# A helical minibinder against an SRPBCC family protein

The target was an SRPBCC family protein from Paradevosia shaoguanensis. Its site combined an aromatic, greasy patch (Y35, M59, W81), a stretch from P115 to L123 rich in glycine, and charged residues including D53, D54, K55, K85 and E111.

Target sequence: MSEKPDFVVETYIRTTPKALWDALVNPDKTELYYYGGRVTSDFKVGSRYWFPDDKGGVMLDGEIVEIVPEKRLVTTFLAAWAPDKPATRVAYDIAPMGDVCKLTITHYEYEKAAPGVVGGWQLILAGLKTYLETGKPLNVPMPA

Starting binder, 64 residues: SLETTQMLMILFIEYPELNEMLGDAIASGDDDAPREIARLKQMIEDTYNSIMYFLDRWIEEQQQ

Computed backbone of the complex, before any changes:
């Protein structure tokens, strides 16, 4: 009866679809807001989509499922910190609204994926918005 | 690494929240309480294992 829930988070960013898309697919940009990770992919349906860790391994792995530049990206999601969990899907949707874009992230069946993804998406989105609106990364320090 | 420290921060925030939810489910007496308790116990175990994953990496980083 109870289906596994999806996690949906939306944010509004003063930016263009082109700039937002670049921030999602450009490793020089993802390293500023995505745990220092440099996104790696050919960005074609079926290609690998992954973030290296800092030791020559993989932090996040996956595959491009759907890609429409400046509008939509769908990938699979496999977290290195929960290797026994099945692959899940993540969709990024960009909706332009004048000089603002709404970015919606949907992590389907997120409870199956890995612990920490809710907090992770919140931190990633905060960093992405901060970077696109100010030109500077959000650096949340560890509590003292 | 930044990955390690930020993930530990997130997991350390979420772990006690899950334990609080477990306590609430135990106290509720709802018909769904047994199923919710089982779900929360699994989430707590998964979160603990992920914390240990990142702690191991953090310890390795300090010993280099």
């Amino acid at each position: 009866m109870s289906e596994k829930p999806d996690f949906v988070v939306e944010t509004y960013i003063r930016t263009t679809p082109k700039a937002l898309w670049d921030a999602l697919v450009n490793p020089d940009k993802t390293e500023l807001y995505y745990y220092g990770g440099r996104v790696t992919s050919d960005f074609k349906v079926g290609s690998r989509y992954w973030f290296p860790d800092d030791k020559g391994g993989v932090m996040l792995d996956g595959e491009i499922v759907e890609i429409v530049p400046e509008k939509r990206l769908v990938t699979t999601f496999l977290a290195a910190w929960a290797p026994d969990k099945p692959a899940t899907r993540v969709a990024y949707d960009i909706a332009p609204m004048g000089d603002v874009c709404k970015l919606t992230i949907t992590h389907y069946e997120y409870e199956k994926a890995a612990p920490g993804v809710v907090g992770g998406w919140q931190l990633i989105l905060a960093g992405l918005k901060t970077y696109l609106e100010t030109g500077k990364p959000l650096n949340v320090p560890m509590p003292a | 690494s930044l990955e390690t420290t930020q993930m530990l921060m997130i997991l350390f925030i979420e772990y006690p929240e899950l334990n609080e939810m477990l306590g609430d489910a135990i106290a509720s007496g709802d018909d769904d309480a047994p199923r919710e308790i089982a779900r929360l116990k699994q989430m707590i175990e998964d979160t603990y294992n992920s914390i240990m994953y990142f702690l191991d990496r953090w310890i390795e980083e300090q010993q280099q």

The binder met this site with two helices. Every structure and outcome here was computed, and none was confirmed by experiment. Replacement positions always refer to the binder.

## The contacts around target P115 and E111

Step 1 combined L to E at position 11 with E to P at position 14, and was predicted to bind far worse than the running best, then the starting design. Binder L11 had rested against target P115, while binder E14 hydrogen-bonded to the backbone of target G116 and G119. The variant could not be placed reliably. A charge against the proline ring, lost hydrogen bonds or proline's disruption of the helix could each be responsible.

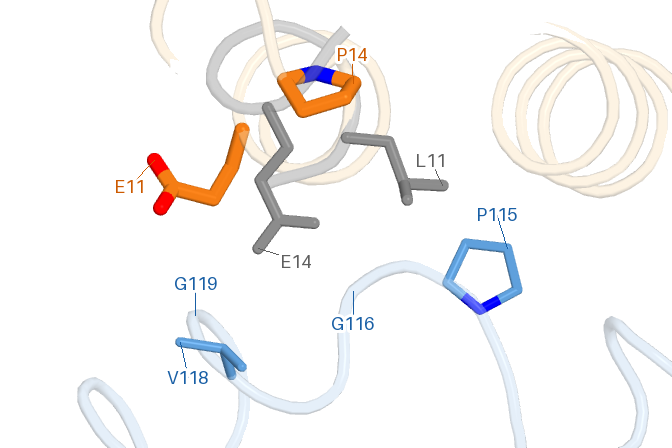
L11E and E14P laid onto the earlier pose near target P115, G116 and G119, with old side chains gray, new ones orange and target residues blue. In every panel, a dashed line is a polar contact in that particular model; the description keeps to bonds found in a majority of the models.

Step 2, L to M at position 11, likely made a looser binder than the running best. Methionine kept the contact with target P115 and also reached target W81. The extra reach did not help, perhaps because the branched, less flexible leucine fits this spot better.

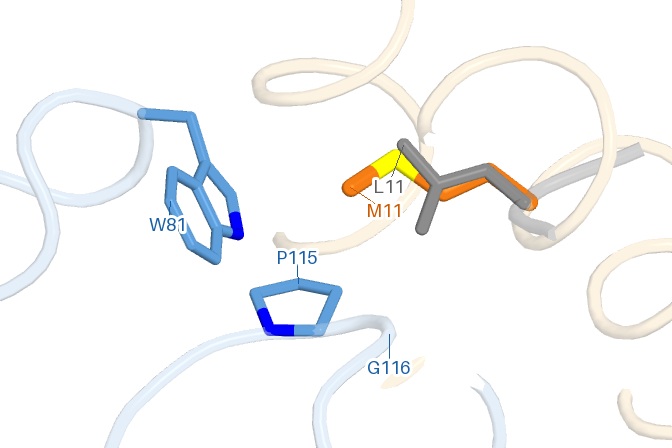
L11M beside target W81, P115 and G116.

In step 3, with M to K at position 43, predicted binding held about level. The methionine, on the second helix, had made no consistent contact, whereas lysine lay against target E111 and formed a salt bridge. Exposed ion pairs often barely repay the cost of shedding water, which may apply here. The replacement was not kept.

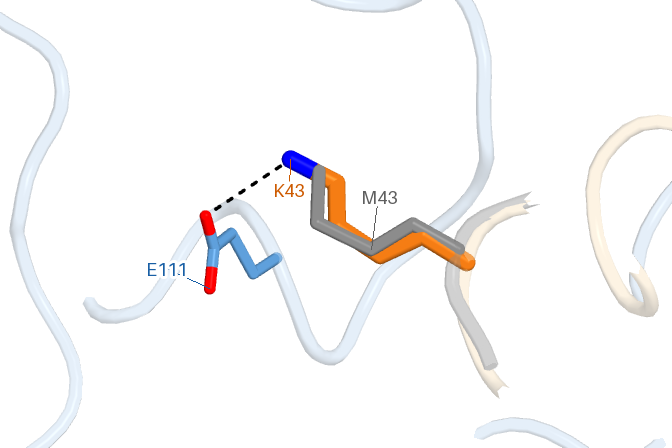
M43K beside target E111.

Step 4 paired Q to S at position 6 with L to E at position 11, and the computed verdict was a large loss. Binder Q6 had lain against target Y35 and L123, which serine is probably too short to span, and glutamate again replaced the leucine at target P115. No dependable pose emerged. Both variants carrying E11 fared badly, but neither isolated it.

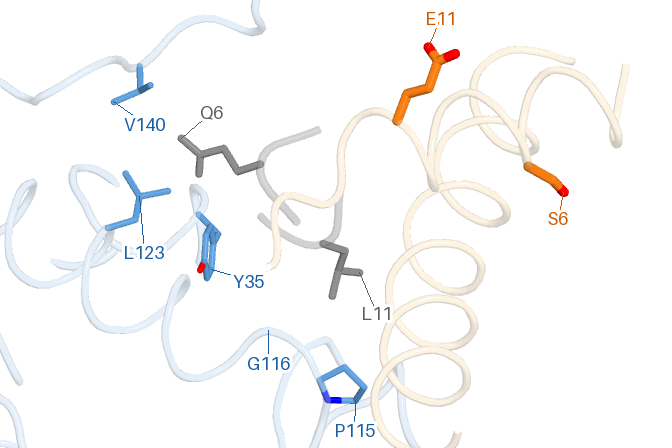
Q6S and L11E laid onto the earlier pose near target Y35, P115 and L123.

## The aromatic patch and the acidic loop

Step 5 made E to W at position 3 and T to D at position 5, and the model suggested far better binding. Binder E3 had touched target M59 while sitting near the like charge of target D54. Tryptophan kept M59 and added target Y35 and W81, and position 5 stayed against target M142. Trading charge repulsion for aromatic contact is the likelier explanation, though the two replacements were not tested separately. Both were carried forward in the new running best.

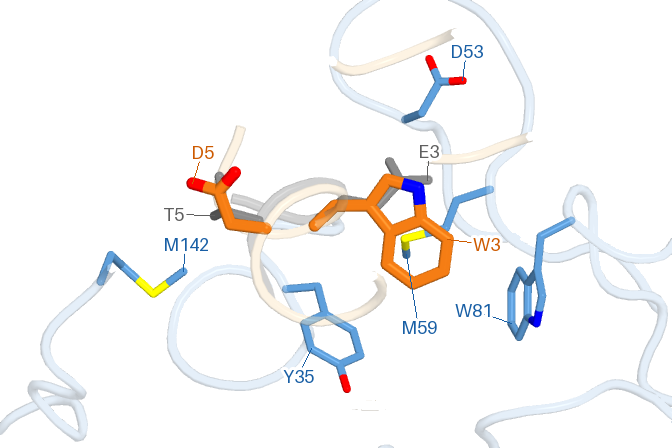
E3W and T5D with target Y35, M59, W81 and M142.

Step 6, M to E at position 43 with R to E at position 57, was predicted to bind far worse than this running best. Binder M43 had only grazed target E111, and binder R57 had formed a salt bridge with target D53. The complex could no longer be modelled with confidence. Each replacement put an acid near a target acid, so either could have been repelled.

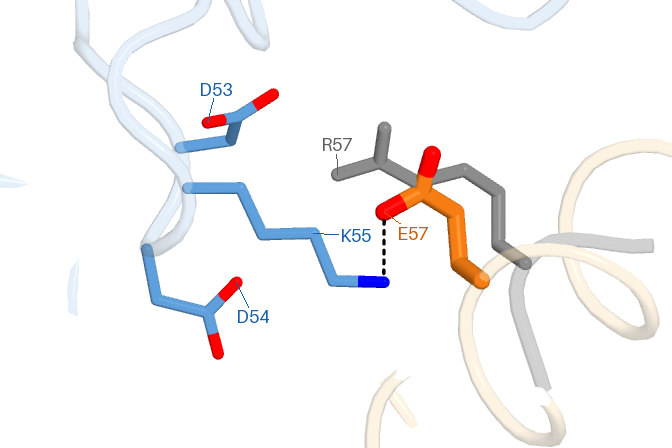
R57E near target D53, D54 and K55.

Step 7, M to A at position 7, likely loosened binding. The methionine had nestled against target Y35 and W81, but alanine made no lasting contact, and binder L2 lost its hold on Y35 too. A long nonpolar side chain here seems to fill the aromatic patch and steady the start of the helix.

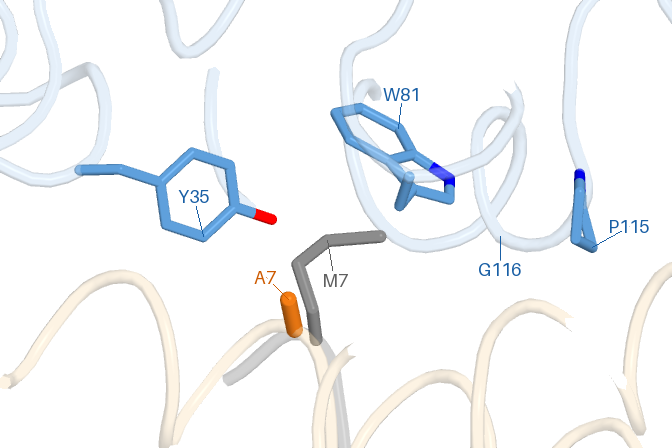
M7A beside target Y35 and W81.

In step 8, with W to M at position 3 and R to Y at position 57, predicted binding worsened. Methionine kept target Y35 and M59 and touched target D53, but lost target W81. Tyrosine gave up the salt bridge, instead leaning on target D53 and K55 and hydrogen-bonding to the backbone of target D54. Binder E60 also gained a salt bridge with K55. These additions apparently fell short of covering the lost ring contact, the lost charge, or both.

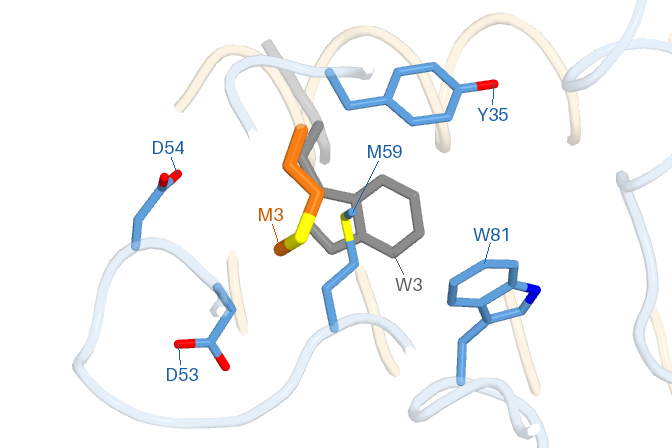
W3M among target Y35, D53, M59 and W81.

Step 9 was R to K at position 57 alone, and the computed verdict was a large loss. Although lysine preserved the positive charge that had paired with target D53, the binder had no reliable placement. Charge alone therefore seems insufficient, and arginine's longer reach and broad, hydrogen-bonding guanidinium group may be what suits this loop.

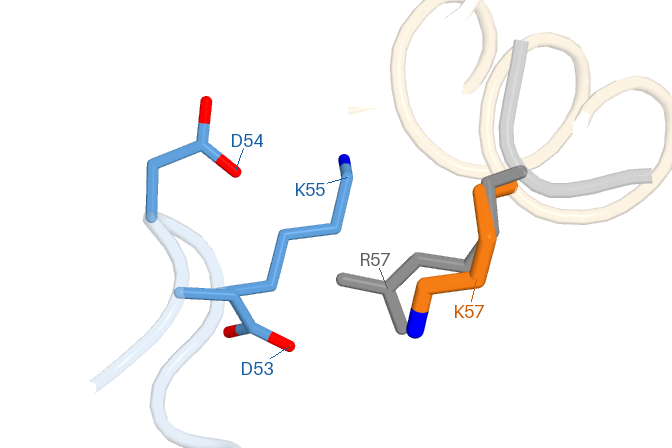
R57K laid onto the earlier pose near target D53, D54 and K55.

Step 10 combined E to L at position 14 with R to Q at position 57, and the model suggested far poorer binding, leaving the pose uncertain. Leucine's side chain cannot reproduce the hydrogen bond from binder E14 to the backbone of target G116, and neutral glutamine cannot form a salt bridge with target D53. Either loss might have sufficed.

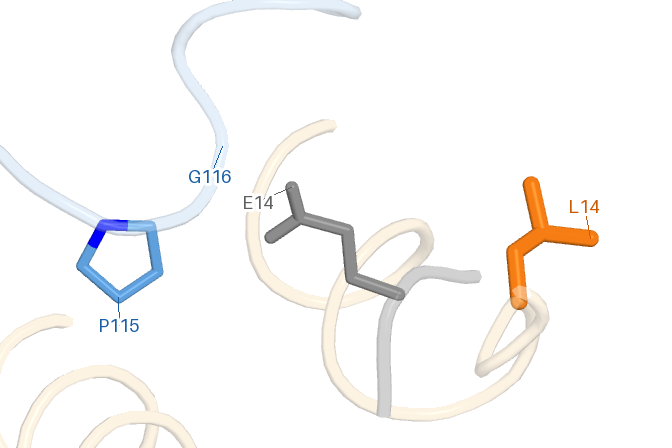
E14L laid onto the earlier pose near target P115 and G116.

Step 11, W to L at position 3 with Q to F at position 6, was predicted to bind far worse than the running best. Binder W3 had spanned target Y35, M59 and W81, and binder Q6 had met target Y35 and L123. No trustworthy pose remained. Leucine may have underfilled the first space, or the rigid phenylalanine crowded the second.

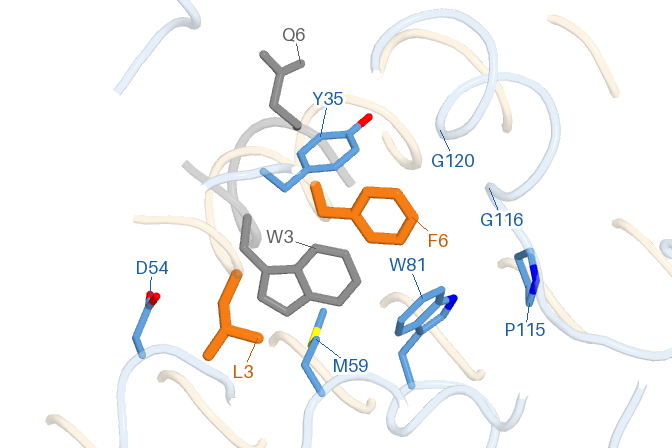
W3L and Q6F near target Y35, M59, W81 and G120.

Step 12, E to V at position 61, likely made a much looser binder, again without a convincing placement. Binder E61 had sat near the like charge of target D54, so removing it might have been expected to help. The contacts do not explain this result, although valine's poor fit to helices could have contributed.

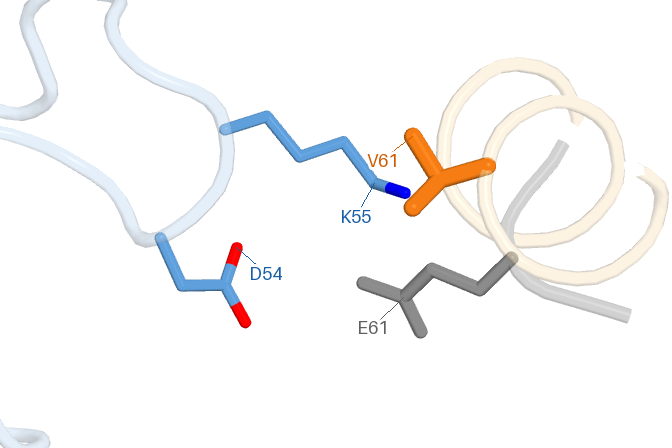
E61V laid onto the earlier pose near target D54 and K55.

## The binder's loop and the middle of the interface

In step 13, with W to L at position 3 and D to Y at position 46, predicted binding worsened sharply and the pose became unreliable. Binder D46 had lain against target K85 and P115, forming a salt bridge with the lysine. Tyrosine removed that charge and added bulk, while leucine again replaced the ring that had met target Y35, M59 and W81. Their effects could not be separated.

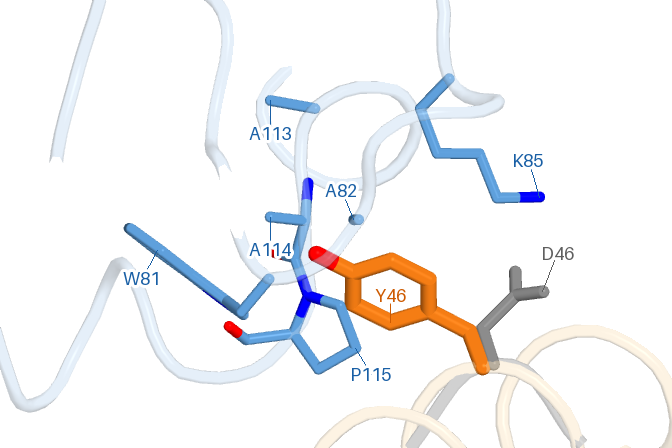
D46Y laid onto the earlier pose near target W81, K85 and P115.

Step 14 was D to G at position 30, and the computed verdict was a gain. Neither residue, in the binder's loop, made a sustained contact with the target, though binder R57 now also rested against target K55. The contacts offer little explanation, but glycine may have eased the turn between the helices. This variant became the running best.

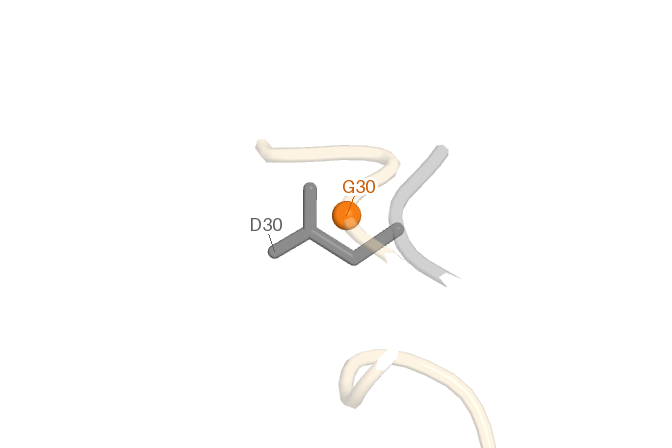
D30G, with no target residue close enough to be drawn.

Step 15 paired I to T at position 10 with E to S at position 60, and the model suggested poorer binding than for the running best. Threonine still lay against target G116 and G119, as isoleucine had. Binder E60 had held no stable contact, and serine merely brushed target K55. The smaller, polar threonine may cover the glycines less well, but either replacement could also have weakened its helix.

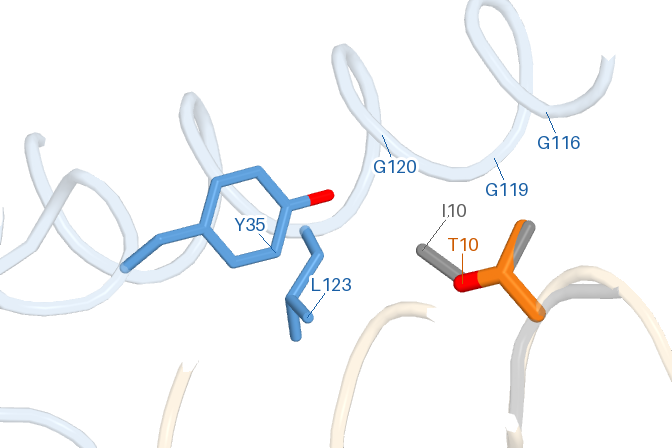
I10T near target Y35, G116 and G119.

Step 16, S to M at position 50, was predicted to bind far worse than the running best. Serine had touched target P115 and hydrogen-bonded to the backbone of target W81. Methionine touched both residues but lost the bond. Binder I10 gained target Y35, but binder D46, T47 and Y53 lost their close packing with target K85, P115 and A80, respectively. The larger side chain probably wedged the second helix away.

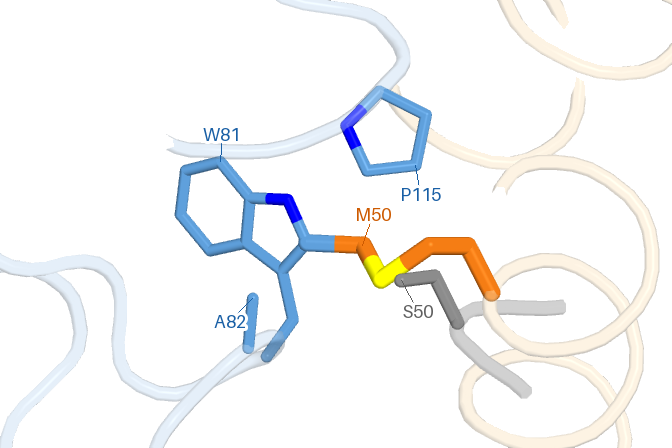
S50M beside target W81, A82 and P115.

## The interface as a whole

The best design came from step 14 and carried E to W at position 3, T to D at position 5 and D to G at position 30. It was predicted to bind far better than the start, with a confidently modelled interface.

Final binder: SLWTDQMLMILFIEYPELNEMLGDAIASGGDDAPREIARLKQMIEDTYNSIMYFLDRWIEEQQQ

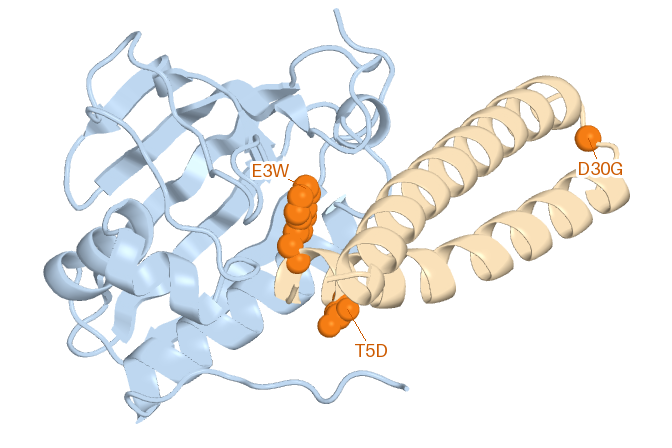
The final complex, with the target pale blue, the binder pale orange and the side chains that differ from the start as orange spheres.

Along the binder's first helix, the predictions favor generous nonpolar coverage: tryptophan at position 3 across target Y35, M59 and W81, methionine at 7 against the same aromatic rings, and leucine at 11 on target P115. Binder Q6, I10 and the backbone-bonding E14 also look worth keeping, though they were only replaced in combinations.

Along the second helix, the predictions favor specific polar partners: a small serine at position 50 for the backbone of target W81, arginine at 57 for target D53 and D54, and probably aspartate at 46 for target K85. They also favor glycine at binder position 30 and glutamate over valine at 61, for reasons the contacts leave open.

The changes to avoid are shrinking position 7, enlarging position 50, treating lysine as equivalent to arginine at 57 and, less certainly, shrinking position 3 or putting an acid at 11. Extra contacts, such as the salt bridge from position 43, did not guarantee better predicted binding.